# Editing a nanobody against a YdhG-like protein

The target is a YdhG-like domain-containing protein from Devosiaceae.

Target sequence: MVADLLQIVRSFPQPVADLAQNLALTLLSVRPDLDAKARLGWGSVNYRHPTAGFVCAIFPMEDHVSLVFEHGRLLSSPLLEGDGKQVRFIRFEPGTPIPEDEIAILLAEAIALKA

Starting nanobody, numbered sequentially along the chain: QVQLVETGGGLVQPGGSLKLSCAASGSTSNIWLMGWYRQAPGKQRELVATMSINGVIVSEDSVKGRFTISRDNAKNTVYLQMNSLKPEDTAVYYCNAGKLFREDLHYWGQGTQVTVSS

This is the structural model for those sequences.
């Protein structure tokens, strides 16, 4: 995970790269039952649960980091954005603390939705 | 279903340039990965370059500095600018697209022939 994540983030500004790495570790700290894989060709860190399957993905962007949920329309967090049919995301800004408690609630909901 | 249509192939001399284009149509929502593969006669299909929706590029070392991949996400179109072409670049070039949540599901074009010979 670490080496491939570094390759992904080298194309992005350092504040974004640092945030993406911090967020990737935070998701595992909050939900150690997730399996994280950095996917260089996709430009993302993908998170799967052993029984729920694909849960979410981290995408570094030019000035922020997005956490993307496939069926985000069915999730209830006020942090979720997007106007697509199913996909929603959370935007994280460099310099703003990661809201770990809110993420923990959302991840539990996303895993339960697929269980 | 997603349909991919490649254009821009042809015959060029060594040192020449070509620009390949590939447009996706059909069920194009959530196409997050687009790129190019090539297959020379008697060889396996190999990666040339891919570009994710957030702009991460992966390319084969032998084409770095000569080939440039770009995308127009609004048009679901990927391009490959090929400069300083060499005889070993001769191959059928295939467009490829992938949807994130089905990482093993990829769509392929019919291919366009690129021939580099004097």
């Amino acid at each position: 995970m670490v080496a491939d994540l570094l390759q992904i983030v080298r194309s992005f500004p350092q504040p974004v790269a640092d945030l993406a790495q911090n967020l990737a570790l935070t998701l595992l700290s909050v939900r150690p039952d997730l399996d994280a894989k950095a996917r260089l060709g996709w430009g993302s860190v993908n998170y799967r649960h052993p029984t729920a399957g694909f849960v979410c993905a981290i995408f570094p962007m030019e000035d922020h980091v997005s956490l993307v949920f496939e069926h985000g329309r069915l999730l209830s967090s006020p942090l979720l954005e997007g106007d697509g049919k199913q996909v929603r995301f959370i935007r994280f800004e460099p310099g703003t603390p990661i809201p770990e408690d809110e993420i923990a609630i959302l991840l539990a909901e996303a895993i339960a939705l697929k269980a | 279903q997603v349909q991919l249509v490649e254009t821009g192939g042809g015959l060029v001399q060594p040192g020449g340039s070509l620009k390949l284009s590939c447009a996706a149509s059909g069920s194009t929502s959530n196409i997050w990965l687009m790129g190019w593969y090539r297959q020379a006669p008697g060889k396996q299909r190999e990666l040339v370059a891919t570009m994710s929706i957030n702009g991460v590029i992966v390319s084969e070392d032998s084409v770095k500095g000569r080939f440039t991949i770009s995308r127009d996400n609004a048009k679901n179109t990927v391009y490959l600018q090929m400069n300083s072409l060499k005889p070993e670049d001769t191959a059928v070039y295939y467009c490829n697209a992938g949807k994130l949540f089905r990482e093993d599901l990829h769509y392929w074009g019919q291919g366009t022939q690129v021939t580099v010979s004097s």

All structures and outcomes described here are computed predictions, not experimental measurements.

## Around the target's W42 and F59

The first variant carries W32Y+L100M. In the starting nanobody, W32 of CDR1 lies against target W42, F59 and V68, while L100 of CDR3 touches target W42, F54 and F59. Of the two, the starting design and the variant, the better predicted binder is the variant.

M100 keeps the leucine's partners. Y32 loses target V68 but retains W42 and F59, and binder I53 now reaches target F59. A modest repacking around these rings may account for the gain, though neither edit can be credited alone. This variant becomes the parent sequence, the best design so far, on which further edits are made.

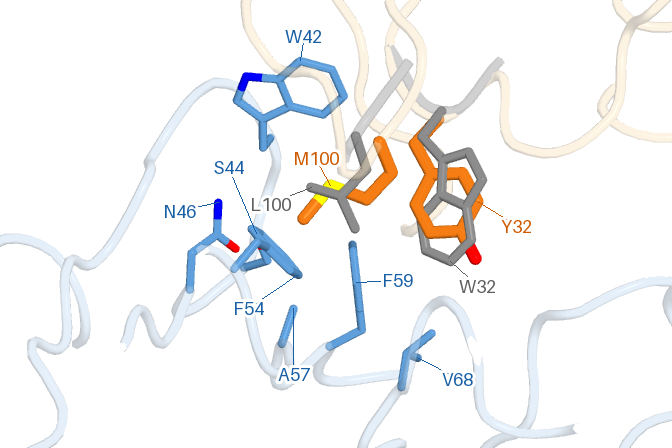
W32Y and L100M near target W42, F54 and F59, with old side chains in gray, new ones in orange and target residues in blue. Each close-up shows one of several predicted models, with close polar atoms joined by dashes; the description keeps to bonds found in a majority of the models.

S52F+K99W places large rings at CDR2 residue S52, which rests on target W42, and CDR3 residue K99, which only grazes it. Computationally, the binder carrying these edits binds very unfavorably compared with the parent sequence. No reliable bound structure emerges, so the new contacts are unknown. The space beside target W42 may be too tight for the added bulk. Neither edit is kept.

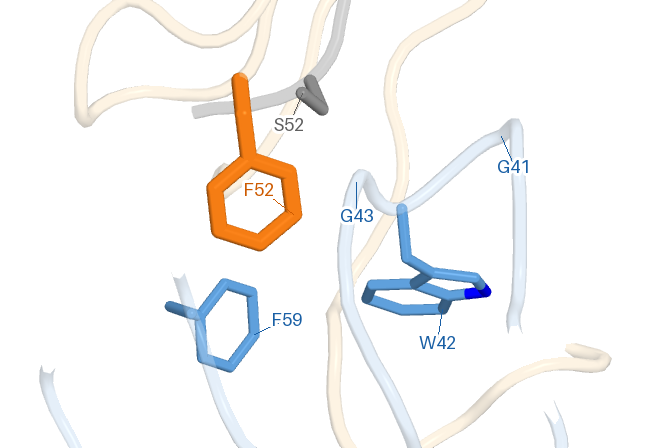
S52F beside target G41, W42, G43 and F59.

Y32F+G98V removes the hydroxyl from binder Y32, which touches target W42 and F59, and adds a side chain at CDR3 residue G98, which just brushes target W42. Per the model, the pair probably lowers affinity sharply, and the parent sequence stands.

F32 keeps the tyrosine's partners, and V98 settles against target W42. Binder S52 gains a hydrogen bond to that tryptophan's backbone, but binder V58 leaves target L40, and M100 trades target F54 for V68. The valine may shift the loops, or disfavor a backbone shape that glycine adopts easily.

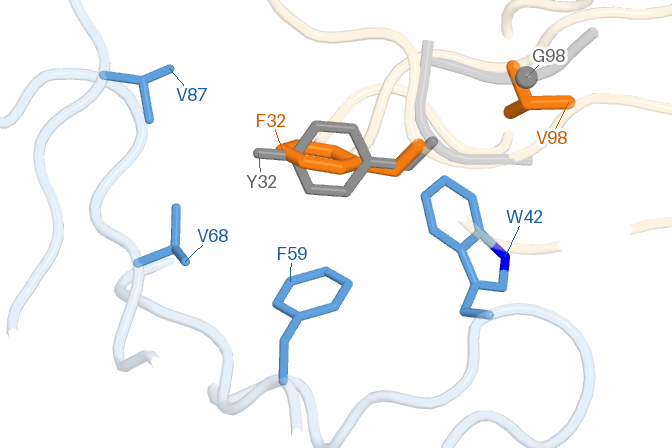
Y32F and G98V with target W42, F59, V68 and V87.

## Nonpolar and polar contacts across the CDRs

Y32N+S52L+F101K alters every CDR. Binder Y32 contacts target W42 and F59, S52 contacts target W42, and F101 lies across target F54, V68, E70 and V87. If you make these edits, predicted binding goes down steeply, so they are set aside. The variant cannot be placed on the target with confidence. Exchanging aromatic rings for an amide and a charged chain plausibly removes useful packing, and leucine may crowd position 52.

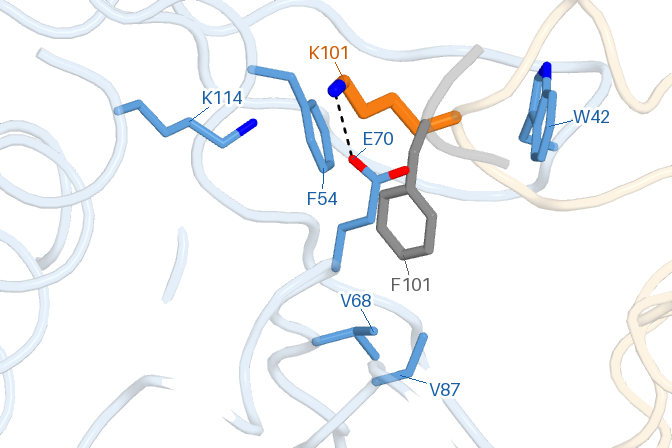
F101K among target F54, V68, E70 and V87.

L33I+E103Y changes CDR1 residue L33, which leans on target W42, and CDR3 residue E103, which forms a salt bridge with target R39 and a hydrogen bond with target N46. In the prediction, this pair tends to worsen binding greatly, and the parent sequence is retained. The binding geometry is uncertain. Tyrosine cannot make the salt bridge and may offer too little in exchange, but its effect cannot be separated from that of the isoleucine.

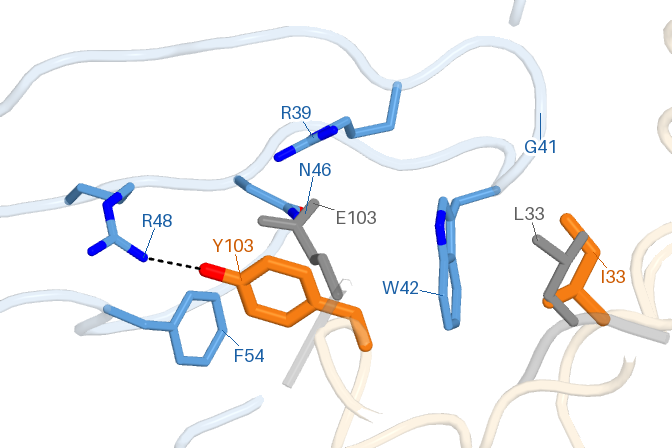
E103Y and L33I with target R39, G41, W42 and N46.

L33A+N54S+F101W involves CDR2 residue N54, which touches target F12, G43 and M61 and hydrogen bonds to the backbone of G43 and P60. Binder L33 meets target W42, and F101 covers the target surface around F54 and V68. This variant is predicted to show far weaker binding than the parent sequence, and it is dropped. The model yields no dependable complex. Serine may be too short for the asparagine's hydrogen bonds, while alanine offers less packing surface and tryptophan demands more room.

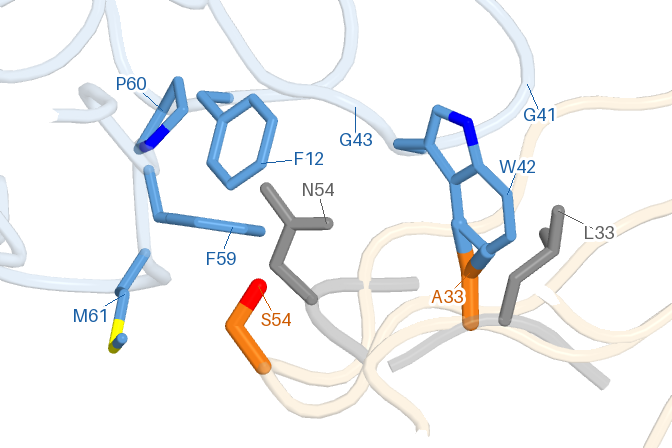
N54S and L33A near target F12, W42, G43, P60 and M61.

S52V+M100A enlarges binder S52, next to target W42, and trims M100, which contacts target W42, F54 and F59. Of the two, the parent sequence and this variant, the parent sequence is by far the better predicted binder, and it stays. The variant's position on the target is unresolved. Alanine probably leaves a gap among the target's rings, and branched valine may fit poorly where serine sits.

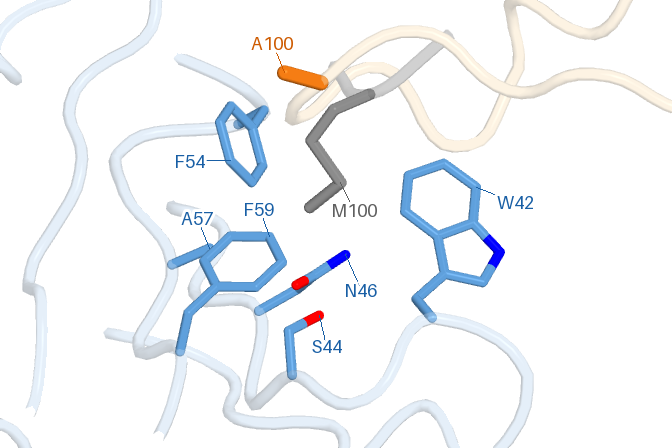
M100A facing target W42, F54 and F59.

## Contacts with the target's V87 and its R39 to S44 segment

N30L+I53L edits CDR1 residue N30, in marginal contact with target V87, and CDR2 residue I53, which rests against target F59. Computationally, the variant binds unfavorably compared with the parent sequence, and it is not carried forward.

L30 does pack against target V87, but L53 has no consistent partner. Binder N54, V58 and M100 also lose their packing on target G43, L40 and W42, respectively. The new nonpolar contact apparently fails to repay these losses.

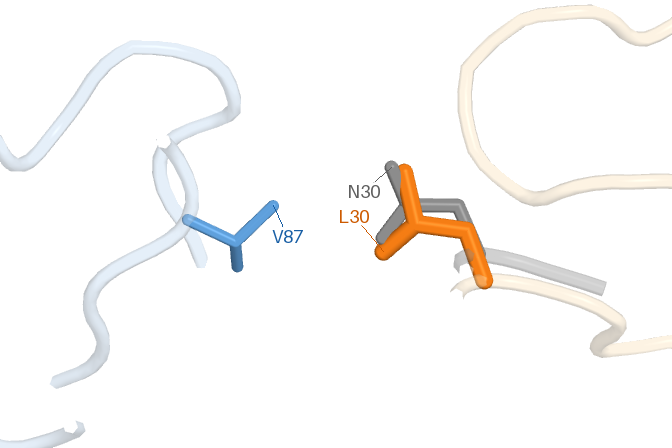
N30L next to target V87.

L33M+G98W changes binder L33, which lies on target W42, and G98, which scarcely reaches it. Per the model, these edits probably lower affinity by a wide margin, so the parent sequence is unchanged.

M33 touches target G41 and W42, W98 presses on W42, and binder S52 hydrogen bonds to the backbone of the same residue. However, binder N54 no longer packs against target G43, nor V58 against target L40. As with valine, a side chain at position 98 may win local contact while displacing CDR2.

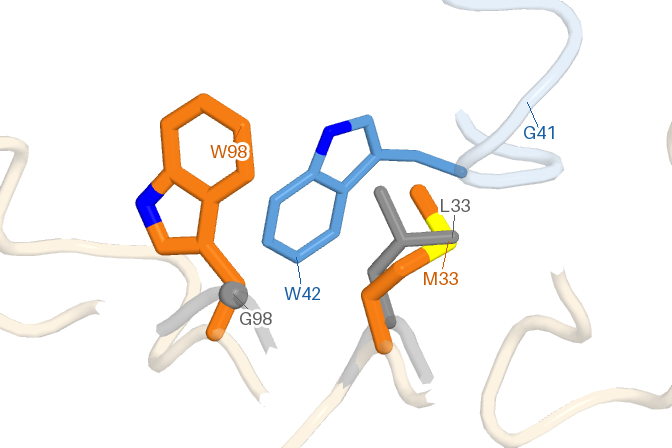
L33M and G98W beside target G41 and W42.

N54Q+E103D preserves both functional groups but changes their reach. Binder N54 hydrogen bonds to the target backbone at G43 and P60, and E103 engages target R39 and N46. If you make these edits, modelled binding falls sharply, and they are discarded. No trustworthy arrangement is available to inspect. Hydrogen bonds depend closely on distance and angle, so adding or removing a methylene group could spoil either site.

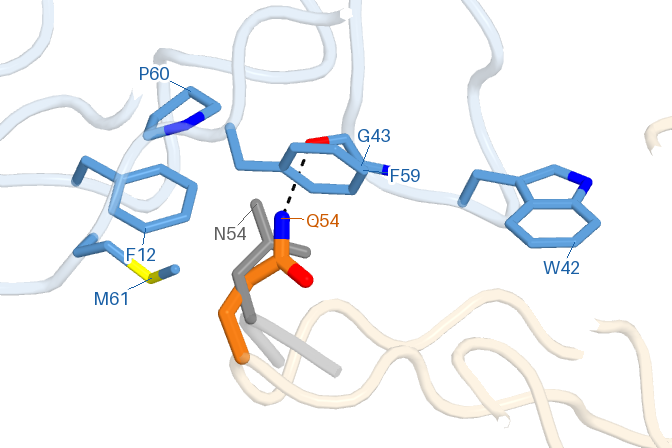
N54Q with target F12, G43, P60 and M61.

Y32E+G98S puts an acid in place of binder Y32, which sits on target W42 and F59, and a small polar residue in place of G98, at the fringe of target W42. This combination is predicted to worsen binding severely, leaving the parent sequence in place.

E32 keeps the tyrosine's partners and adds a salt bridge to target R39 and a hydrogen bond to target S44, while S98 meets target W42. Yet binder M100 loses target F54, and V58 again loses target L40. Partly burying a carboxylate may cost more than its bonds return, and even serine may be too large at position 98.

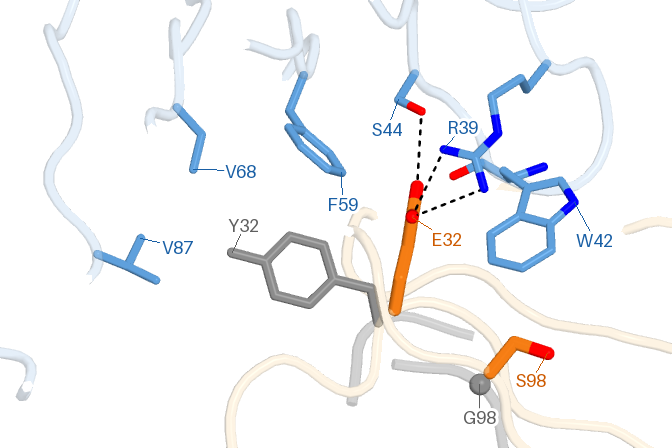
Y32E and G98S near target R39, W42, S44 and F59.

Y32F+S52N+E103D makes modest changes to binder Y32, on target W42 and F59, to S52, also on target W42, and to E103, paired with target R39 and N46. The variant is expected to bind much more weakly than the parent sequence, and it is not adopted. Its contacts cannot be assigned reliably. Aspartate may fall short of the glutamate's partners, or asparagine may overfill position 52.

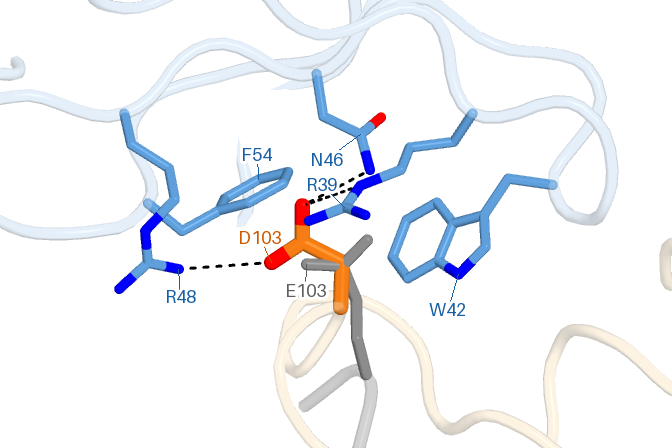
E103D with target R39, W42, N46 and F54.

L33P+I53K+V58P replaces aliphatic binder residues that touch target W42, F59 and L40, respectively. Between the parent sequence and this variant, the prediction strongly favors the parent sequence, which is kept. No convincing binding mode is found. Proline restricts the backbone and removes an amide hydrogen, so it may distort the structure supporting the loops, while lysine brings charge to a nonpolar contact.

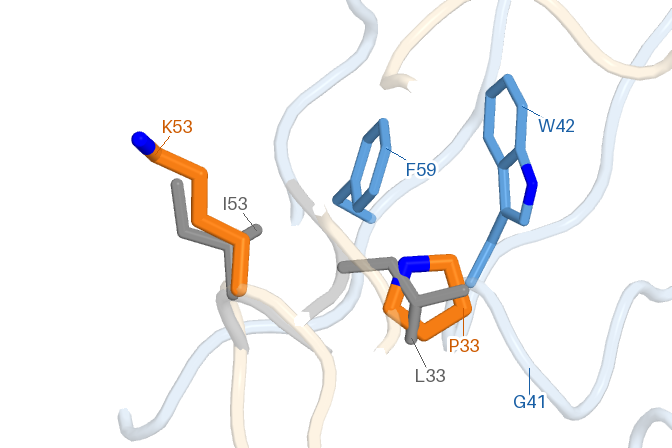
L33P and I53K beside target G41, W42 and F59.

## CDR3 and its neighboring loops on the aromatic surface

Y32I+F101I exchanges rings for branched aliphatic chains. Binder Y32 touches target W42 and F59, and F101 spans target F54, V68, E70 and V87. Computationally, the variant binds far less favorably than the parent sequence, and both edits are dropped.

I32 retains the tyrosine's partners, but I101 reaches only target E70. Binder M100 gains target V68 and loses W42. The likeliest reading is that isoleucine cannot cover the broad surface that phenylalanine occupies, although the edit at position 32 may contribute.

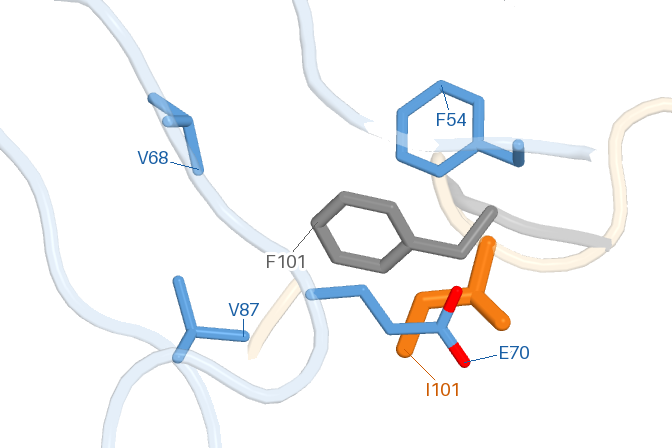
F101I among target F54, V68, E70 and V87.

M100L+R102Q+E103W lies wholly in CDR3. M100 touches target W42, F54 and F59, binder R102 has no lasting target contact, and E103 holds target R39 and N46 through polar bonds. Per the model, these edits probably boost affinity, and the variant becomes the parent sequence.

W103 spreads over target W42, N46, F54, A57 and F59, and its backbone hydrogen bonds to target R39. Binder D104 takes over the salt bridge to that arginine. The restored L100 touches only target F59, Q102 skims target W42, and binder I53 and N54 lose their packing on target F59 and G43, respectively.

The large indole probably fills the aromatic surface well while the neighboring acid preserves the charge pairing. The earlier tyrosine at position 103 is smaller and comes with a different companion edit, so aromatic character alone does not ensure a gain. No variant isolates the tryptophan's share.

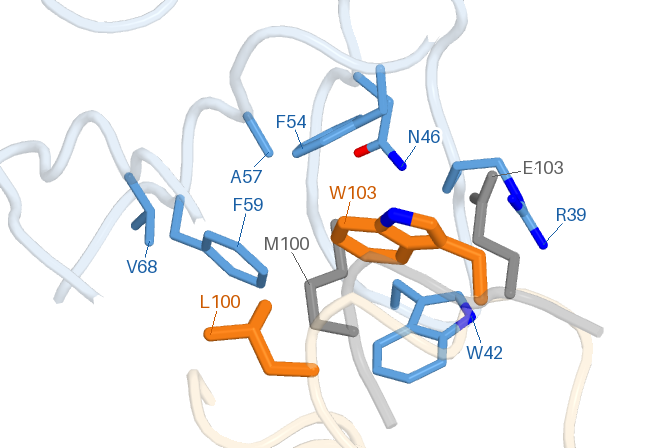
E103W and M100L with target R39, W42, N46, F54, A57 and F59.

Y32W+L33I edits adjacent CDR1 residues, both lying against target W42, with Y32 also touching target F59. In the prediction, this pair tends to improve binding, and the variant becomes the parent sequence.

The restored W32 keeps those partners and adds a hydrogen bond to the backbone of target W42. I33 reaches target G41 as well as W42, while binder F101 gives up a contact with target F69. A closer fit around target G41 and W42 may explain the gain. L33I also appears in the poorly performing E103Y variant, which suggests that the loss there reflects the tyrosine or the different surroundings.

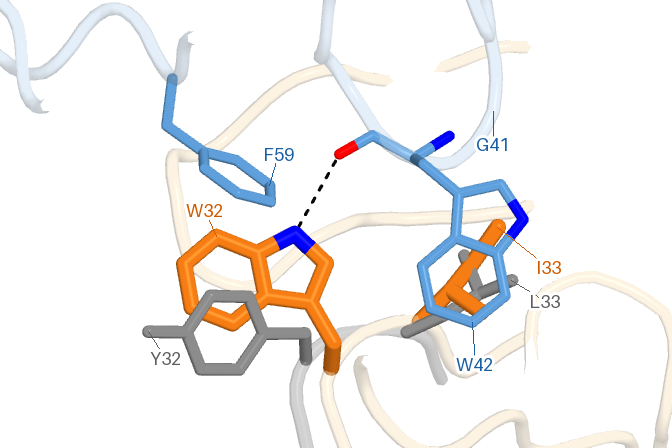
Y32W and L33I beside target G41, W42 and F59.

S52T+W103F adds a methyl group to binder S52, against target W42, and shrinks W103, which packs across target W42, N46, F54, A57 and F59 and bonds to R39. The variant is predicted to show much weaker binding than the parent sequence, and it is set aside.

T52 still touches target W42. F103 keeps target W42, N46 and F54, but loses A57, F59 and the hydrogen bond to R39. The smaller ring seems unable to span the site, though threonine may share responsibility.

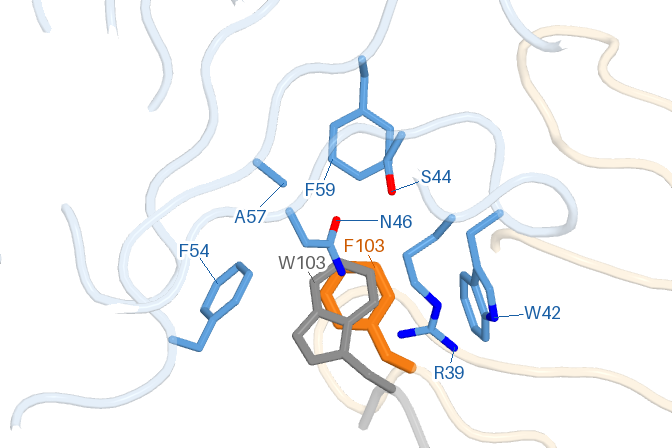
W103F with target R39, W42, N46, F54, A57 and F59.

## The interface as a whole

The best design overall is the Y32W+L33I variant, built on M100L+R102Q+E103W. Its interface is confidently modelled, and it is predicted to bind far better than the starting nanobody. Because positions 32 and 100 return to their original residues, the net change is L33I+R102Q+E103W.

Final sequence: QVQLVETGGGLVQPGGSLKLSCAASGSTSNIWIMGWYRQAPGKQRELVATMSINGVIVSEDSVKGRFTISRDNAKNTVYLQMNSLKPEDTAVYYCNAGKLFQWDLHYWGQGTQVTVSS

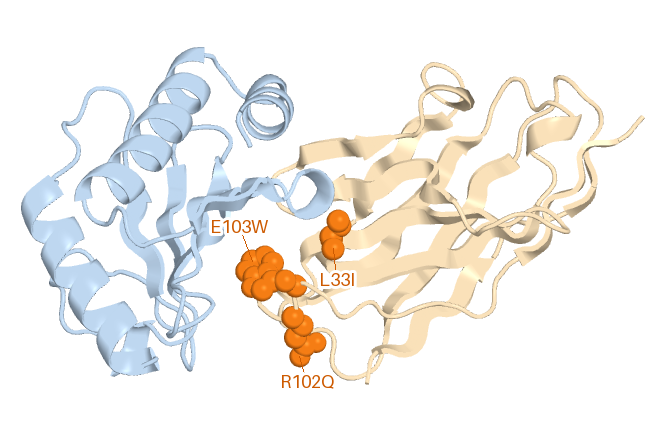
The whole final complex, with the target in pale blue, the binder in pale orange and side chains that differ from the start as orange spheres.

Against this target, the predictions favor broad nonpolar coverage of its W42, F54 and F59. On the binder, that means tryptophans at 32 and 103, each combining packing with a hydrogen bond, and phenylalanine at 101 extending to target V68, E70 and V87. The aliphatic binder residues I33, V56, V58 and L100 complete the packing. Polar contacts appear to need exact reach, with asparagine at 54 for the target backbone at G43 and P60, and a CDR3 acid, here D104, for target R39.

The predictions also favor keeping binder S52 and G98 small, since every variant that enlarges either fares much worse, although always alongside other edits. With the same caution, they disfavor nonaromatic residues at 32 and 101, shorter acids or smaller rings at 103, alanine at 100, and prolines at 33 and 58. Above all, they discourage adding a local contact at the cost of CDR2's hold on target L40.